# Designing a nanobody against a Pseudomonas DUF2513 protein

The target is a DUF2513 domain-containing protein from Pseudomonas.

Target sequence: MQRDMDLMRLVVLEVEKDHQGPNDLVSYEDFESDMVIDGFTPAQVEYHLKLAVQSRLFDMPRNAGGLYIFSGLTPSGHDFADSVRDEKIWKMTKEGALKAGGFTFELLGQLAKGLVKQQIEKRTGVTL

Starting nanobody, numbered sequentially along the chain: QVQLVESGGGLVRPGGSLRLSCAASGSSISGYQLGWYRQAPGKQRELVARIIGESFTEYADSVKGRFTISRDNAKNAVYLQMNSLKPEDTAVYYCNAKHSSKLSLQYWGQGTQVTVSS

Computed backbone of the complex, before any changes:
């Protein structure tokens, strides 16, 4: 199954949205209902959720027989979500990743973070 | 909407056992995390046990090895088997159902009293 950059972004943003408080556990088991992302199959969504787990973006991940349980995002998961949330930054990030000839969560996060930094420097006049 | 009704509370001697039941109505508990909480007078409500999915369970340290949570989705029910009861277990016990991914969507029962006394 090929990785999809949009789905890599969207599964992380969905977990961020679903996790509400510091003592909450979010859980995903039935990908026909628990995490549904327009334009993607349940199998694609589950696959990309697993990739994000393997990239250490989710806190205290637990898996038992197709059940996924998280305590939220890790600091790295939050950094990724923050860098890719803006649609304009995300479009530019995808364009950069395609030119590089491949993409990972790390590459996408680094590209998006660089574009966010450039935007902050332009708006505030502060060099980061 | 989910309505939850607890039963099986009562007075029991130390070392005794009770089985709490929580009957759900209105909607299926499938897709919900299920839990038992308790509140003693003057104390905050605390998690006793929860079950997520079919078999993922967590327990408060004070009840590990003595209490067992289970669910039966076909009967729309959740249970708490309480063994080796202690006076410290005296509290009102509440059933909770929390949607697996929409965590603000949750429901509480009215509670059942458990009293452990000689």
């Amino acid at each position: 199954m090929q990785r999809d950059m949009d789905l890599m972004r969207l599964v992380v943003l969905e977990v961020e949205k679903d996790h509400q408080g510091p003592n909450d556990l979010v859980s995903y088991e039935d990908f026909e209902s628990d995490m549904v992302i327009d334009g993607f199959t349940p199998a694609q969504v589950e696959y990309h959720l697993k990739l994000a787990v393997q990239s250490r973006l989710f806190d205290m991940p637990r898996n038992a027989g197709g059940l996924y349980i998280f305590s939220g995002l890790t600091p790295s998961g939050h950094d990724f979500a923050d860098s890719v949330r803006d649609e304009k930054i995300w479009k530019m990030t995808k364009e950069g990743a395609l030119k590089a000839g491949g993409f990972t969560f790390e590459l996408l996060g680094q590209l998006a973070k660089g574009l966010v930094k450039q935007q902050i420097e332009k708006r505030t006049g502060v060099t980061l | 909407q989910v309505q939850l009704v607890e039963s099986g509370g009562g007075l029991v001697r130390p070392g005794g056992s009770l089985r709490l039941s929580c009957a759900a109505s209105g909607s299926s508990i499938s897709g919900y995390q299920l839990g038992w909480y308790r509140q003693a007078p003057g104390k905050q409500r605390e998690l006793v046990a929860r079950i997520i999915g079919e078999s993922f369970t967590e327990y408060a340290d004070s009840v590990k090895g003595r209490f067992t949570i289970s669910r039966d989705n076909a009967k729309n029910a959740v249970y708490l088997q309480m063994n080796s009861l202690k006076p410290e277990d005296t509290a009102v016990y509440y059933c909770n159902a929390k949607h697996s991914s929409k965590l603000s969507l949750q429901y509480w029962g009215q509670g059942t009293q458990v009293t452990v006394s000689s």

Every structure here is predicted, and every binding outcome comes from scoring those structures rather than from measurement.

## 1. Ser101→Asn

The nanobody's Ser101, in CDR3, rests against the target's Tyr28 and hydrogen-bonds to the backbone of Asp34. What does Ser101→Asn do there?

Predicted affinity rises, and this candidate becomes the incumbent, the design to beat. Asn101 keeps the Tyr28 contact, reaches Asp18, and hydrogen-bonds to Asp34 and the Ser27 backbone. The longer amide probably bridges groups that serine cannot span, outweighing a lost bond between the nanobody's Gln33 and the target's Ser27.

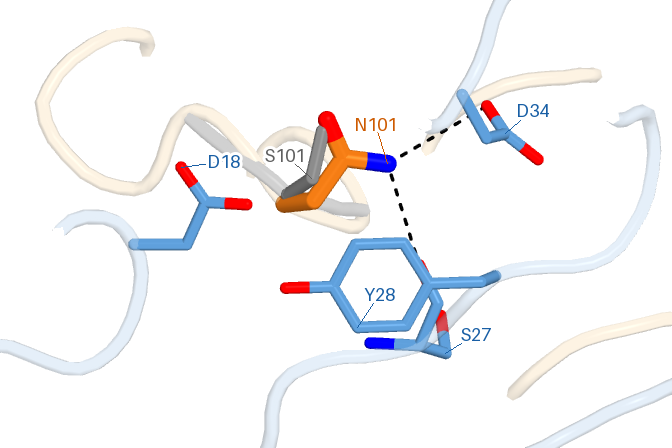
Ser101→Asn near Asp18, Ser27, Tyr28 and Asp34, with the old side chain gray, the new one orange and target residues blue. Here and below, any dashes link polar atoms that lie close in one sampled model; only those that persist from model to model count as bonds in the text.

## 2. Ser100→Arg, Asn101→Ser, Leu103→Pro

In CDR3, Ser100 pairs backbone to backbone with the target's Ser27, Asn101 bridges Ser27 and Asp34, and Leu103 lies against Asp24 and Val26. How does the loop fare with Ser100→Arg, Asn101→Ser and Leu103→Pro together?

The candidate is a far poorer predicted binder. Arg100 gains salt bridges to the target's Glu29 and Asp34, but Ser101 loses the bond to Ser27, and Pro103 shifts toward Asp18 and Gln20. This candidate alone cannot show which change is costly.

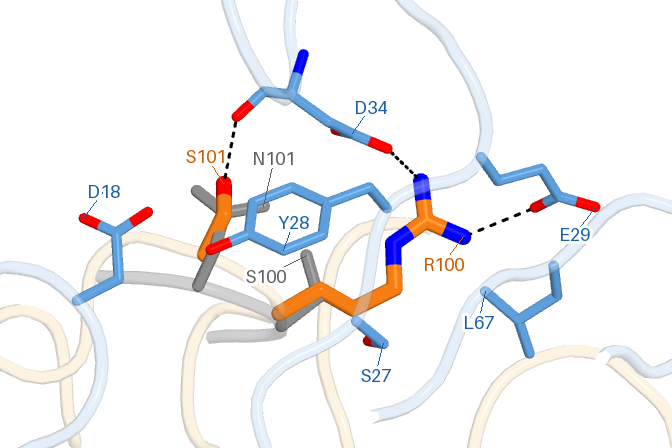
Ser100→Arg and Asn101→Ser beside the target's Ser27, Tyr28, Glu29 and Asp34.

## 3. Ser100→Arg

The incumbent still has Ser100 against the target's Ser27. What happens with Ser100→Arg alone?

This candidate is superior by the score and takes over as incumbent. Arg100 preserves the backbone pairing and forms salt bridges with the target's Glu29 and Asp34, so a long, positive side chain appears to suit this acidic patch. Elsewhere, the nanobody's Arg50 gains a hydrogen bond to the target's Asn23 backbone, while Asn101 slips away from Asp18.

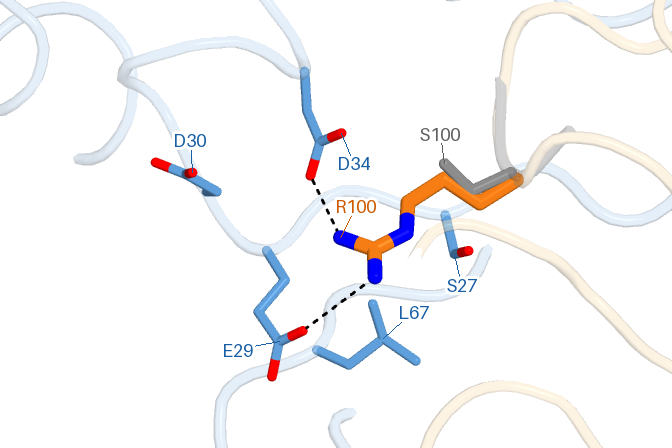
Ser100→Arg with the target's Ser27, Glu29, Asp30 and Asp34.

## 4. Gly53→Glu, Arg100→Gln, Asn101→Phe

Gly53, in CDR2, only grazes the target's Leu67, while Arg100 and Asn101 both bond to Ser27 and Asp34. Where do Gly53→Glu, Arg100→Gln and Asn101→Phe lead?

Predicted affinity falls steeply, and the nanobody cannot be placed reliably on the target. Glutamine lacks the charge for salt bridges and phenylalanine lacks asparagine's amide. Either loss could matter, as could the added glutamate.

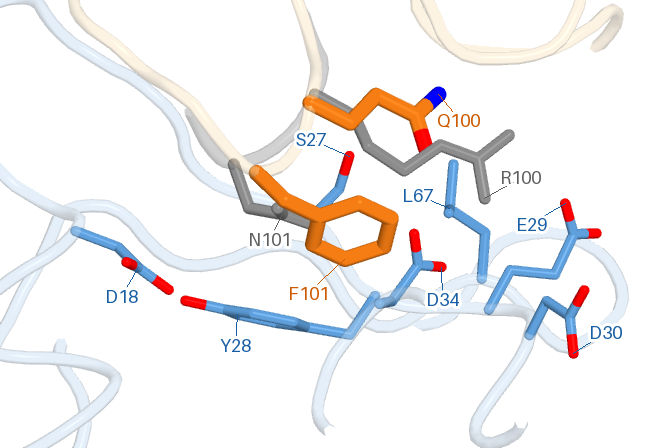
Arg100→Gln and Asn101→Phe laid onto the incumbent's pose, near the target's Ser27, Tyr28, Glu29 and Asp34.

## 5. Asn101→Ser

Asn101 touches the target's Tyr28 and hydrogen-bonds to Ser27 and Asp34. With Arg100 in place, what does Asn101→Ser do?

The result is far inferior by the score. Ser101 still contacts Tyr28 and Asp34 but misses the Ser27 backbone, and an extra bond from Arg100 to Ser27 does not compensate. The amide's reach again seems important. This loss could also account for candidate 2, leaving the effect of its proline unknown.

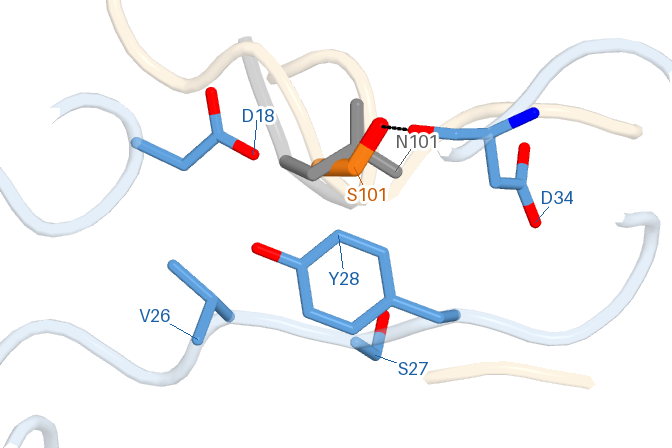
Asn101→Ser among the target's Asp18, Ser27, Tyr28 and Asp34.

## 6. Leu105→Asp

Leu105, in CDR3, has no lasting contact with the target. Does the negative charge of Leu105→Asp make a difference?

Predicted affinity is essentially unchanged, and the incumbent stays. Asp105 also remains clear of the target, which probably explains why such different side chains perform alike.

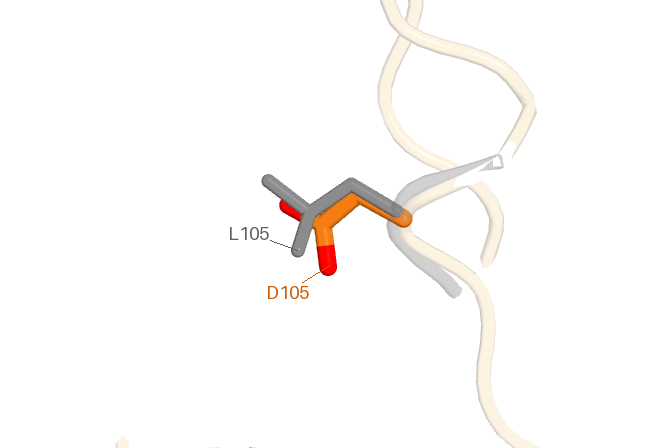
Leu105→Asp, with no target residue close enough to draw.

## 7. Phe56→Arg

Phe56, in CDR2, lies against the target's Arg62 and Ile69. Arginine is also large, but charged, so how does Phe56→Arg compare?

It makes a much poorer predicted binder, with no dependable bound arrangement. An aromatic ring can cover isoleucine and lie along an arginine side chain. The change plausibly gives up that fit while bringing a positive charge close to the target's Arg62.

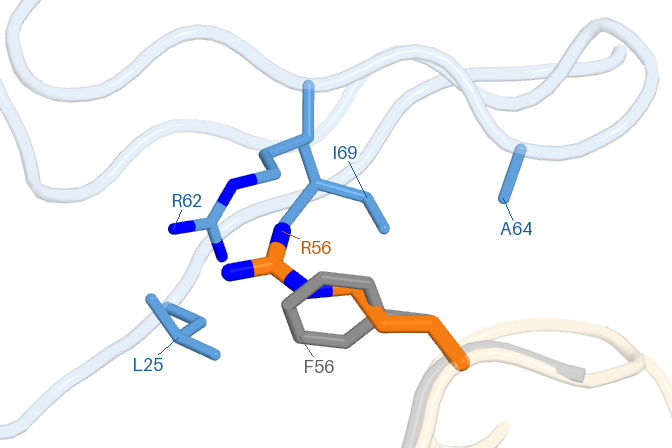
Phe56→Arg laid onto the incumbent's pose, beside the target's Leu25, Arg62, Ala64 and Ile69.

## 8. Gln33→Leu, Arg50→Phe, Arg100→Glu

Gln33, in CDR1, hydrogen-bonds to the target's Leu25 backbone. Arg50, in CDR2, touches Leu25 and bonds to Asn23, and Arg100 pairs with Glu29 and Asp34. What follows from Gln33→Leu, Arg50→Phe and Arg100→Glu?

Predicted affinity falls sharply, and no trustworthy complex emerges. The hydrophobic replacements cannot make side-chain hydrogen bonds, and Glu100 would face the target's acids. All are plausible causes, but none is isolated.

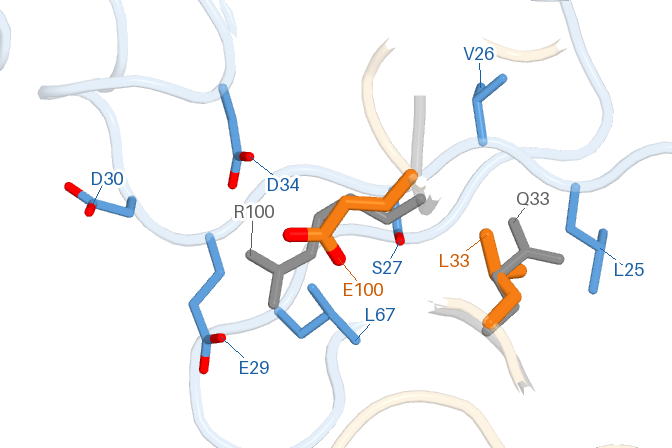
Arg100→Glu and Gln33→Leu laid onto the incumbent's pose, near the target's Leu25, Ser27, Glu29 and Asp34.

## 9. Gly31→Lys, Lys98→Gln, Leu103→Asn

Gly31, in CDR1, makes no steady contact. In CDR3, Lys98 forms a salt bridge with the target's Asp24, and Leu103 leans on Asp24 and Val26. How do Gly31→Lys, Lys98→Gln and Leu103→Asn work out?

The candidate is a better predicted binder, and the incumbent now carries all three changes. Lys31 hydrogen-bonds to the target's Ser33 and forms a salt bridge with Asp34, while Gln98 holds Asp24 through a hydrogen bond. Asn103 settles against Asp18, His19 and Gln20, pairing backbones with Asp18 and bonding to the Leu25 backbone.

Elsewhere, the nanobody's Gln33 regains its bond to Ser27, Phe56 reaches Ala64, and Arg100 rests against Glu29. The wider polar network probably helps, though no single change can take the credit.

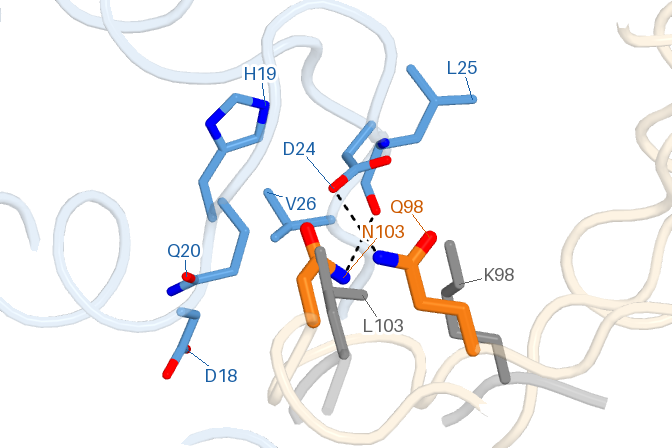
Leu103→Asn and Lys98→Gln beside the target's Asp18, His19, Gln20, Asp24 and Leu25.

## 10. Lys102→Arg

Lys102, in CDR3, just brushes the target's Asp18. What comes of Lys102→Arg?

By the score the two designs are about level, so the change is not kept. Arg102 is just as marginal a contact, suggesting that either basic residue serves here. A new salt bridge between the nanobody's Lys31 and the target's Asp30 brings no clear benefit.

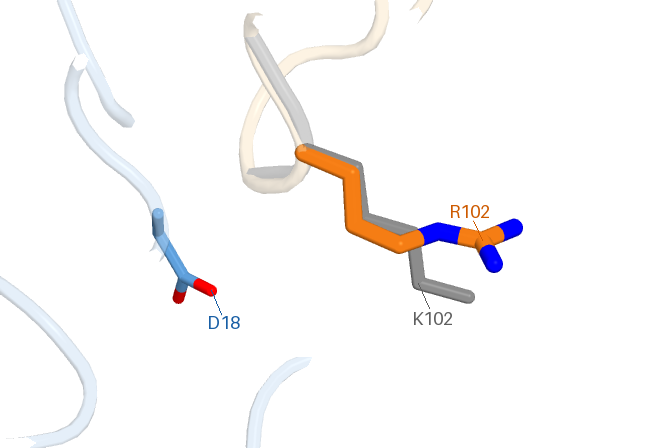
Lys102→Arg near the target's Asp18.

## 11. Asn103→Lys

Asn103 nestles against the target's Asp18, His19 and Gln20 and bonds to the Asp18 and Leu25 backbones. With acidic residues nearby, what does Asn103→Lys do?

Predicted affinity falls. Lys103 gains a salt bridge to Asp24 and keeps the Leu25 bond, but leaves Asp18 and His19. The nanobody's Lys31 also trades Asp34 for Asp30, and Gln33 loses its bond to Ser27. The compact amide's fit seems worth more than the new charge pair.

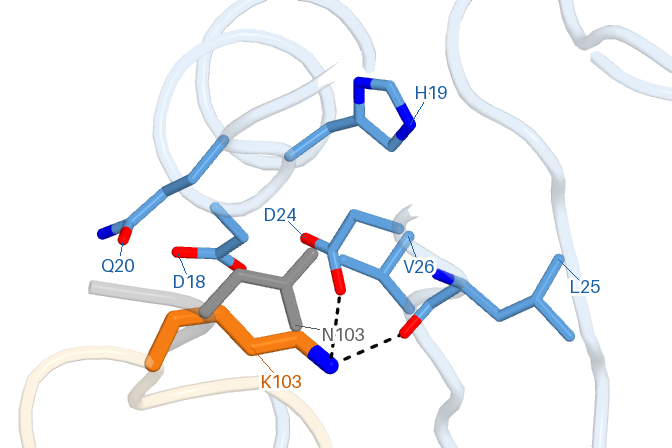
Asn103→Lys with the target's Asp18, His19, Gln20, Asp24, Leu25 and Val26.

## 12. Ile52→Leu, Phe56→Leu, Lys102→Arg

In CDR2, Ile52 touches the target's Leu25 and Ile69, and Phe56 covers Arg62, Ala64 and Ile69. Lys102 sits at the fringe by Asp18. How do Ile52→Leu, Phe56→Leu and Lys102→Arg compare with the incumbent?

They give a poorer predicted binder. Leu52 loses Ile69, and Leu56 leaves Arg62 and only skims Ala64 and Ile69. Since Lys102→Arg was neutral alone, the CDR2 changes are the likely cause, suggesting that shape matters here as well as hydrophobicity.

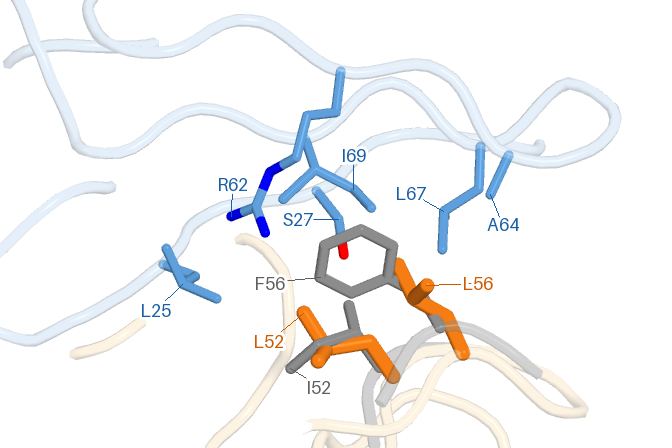
Ile52→Leu and Phe56→Leu against the target's Leu25, Arg62, Ala64 and Ile69.

## 13. Gln33→Val, Arg50→Thr, Arg100→Asn

Gln33 bonds to the target's Leu25 and Ser27, Arg50 to Asn23, and Arg100 to Ser27, Glu29 and Asp34. What is the effect of the shorter side chains in Gln33→Val, Arg50→Thr and Arg100→Asn?

The candidate is far inferior by the score, and its placement on the target is uncertain. The replacements probably cannot reach the old partners, and both positive charges are gone, but the individual costs cannot be separated.

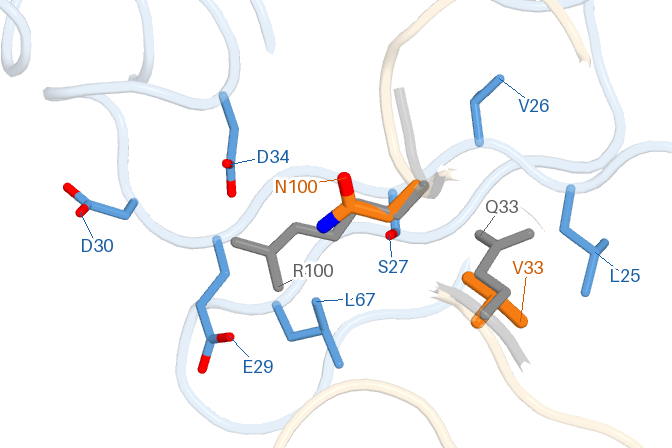
Arg100→Asn and Gln33→Val near the target's Leu25, Ser27, Glu29 and Asp34.

## 14. Gln33→Asp

Gln33 hydrogen-bonds to the target's Ser27 and to the Leu25 backbone. How does the polar swap Gln33→Asp fare?

Predicted affinity falls. Asp33 loses those bonds and hardly meets either residue. Aspartate is shorter and cannot donate a side-chain hydrogen bond, which likely explains the loss, and its charge may also sit badly near this acidic surface.

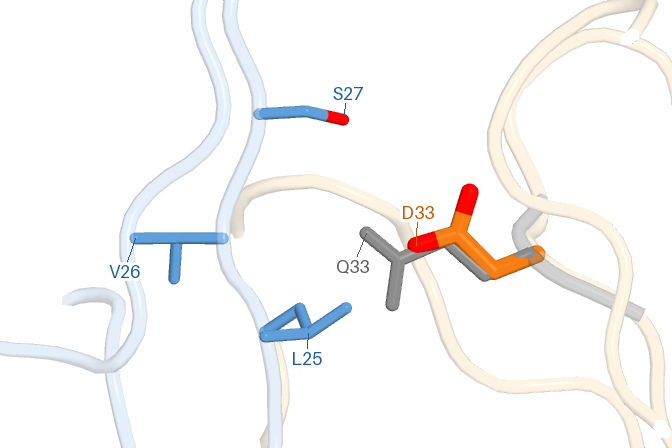
Gln33→Asp beside the target's Leu25, Val26 and Ser27.

## 15. Lys31→Arg

Lys31 hydrogen-bonds to the target's Ser33 and forms a salt bridge with Asp34. What does Lys31→Arg change?

Predicted affinity holds about steady, and the incumbent remains. Arg31 keeps the Ser33 bond without the salt bridge, suggesting that this particular charge pair is not essential.

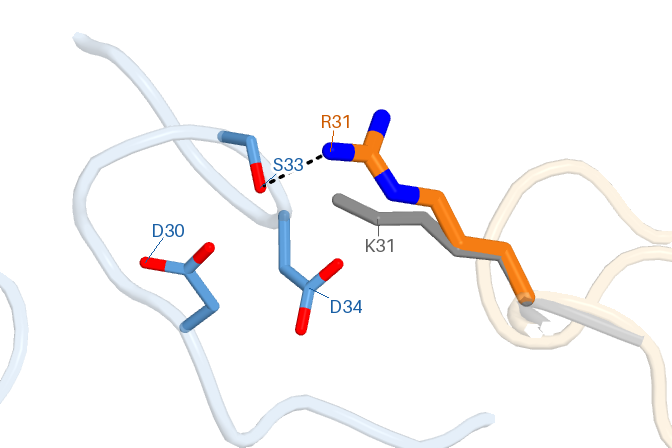
Lys31→Arg near the target's Asp30, Ser33 and Asp34.

## What the target asks of a binder

The best design is candidate 9, which carries Gly31→Lys, Lys98→Gln, Ser100→Arg, Ser101→Asn and Leu103→Asn. It is a far better predicted binder than the starting nanobody, and its interface is modelled with confidence.

Final sequence: QVQLVESGGGLVRPGGSLRLSCAASGSSISKYQLGWYRQAPGKQRELVARIIGESFTEYADSVKGRFTISRDNAKNAVYLQMNSLKPEDTAVYYCNAQHRNKNSLQYWGQGTQVTVSS

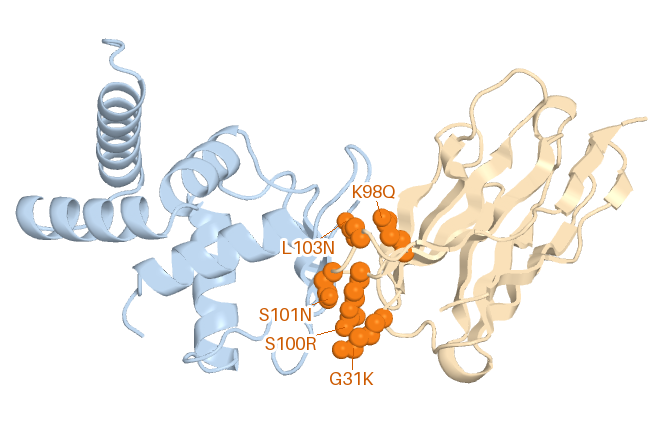
The final complex, with the target pale blue, the nanobody pale orange and the side chains that differ from the start as orange spheres.

In CDR3, the predictions favor Arg100 facing the target's Glu29 and Asp34, Asn101 bridging Ser27 and Asp34, and Asn103 fitted against Asp18 to Gln20. In CDR1, they favor the reach and hydrogen bonding of Gln33 at the target's Leu25 and Ser27. In CDR2, they favor aromatic Phe56 with Ile52 over the patch around the target's Ile69.

The nanobody's Arg50, Glu58 and Gln98 add polar links to the target's Asn23, Arg62 and Asp24 respectively, though none is tested alone. Lysine and arginine serve about equally at nanobody positions 31 and 102, and position 105 tolerates leucine or aspartate.

The predictions argue against serine at 101, aspartate at 33, lysine at 103, arginine at 56, and leucines at 52 and 56 together. Positive charge is favored selectively on this acidic surface, and a new salt bridge may not repay the loss of well-placed hydrogen bonds.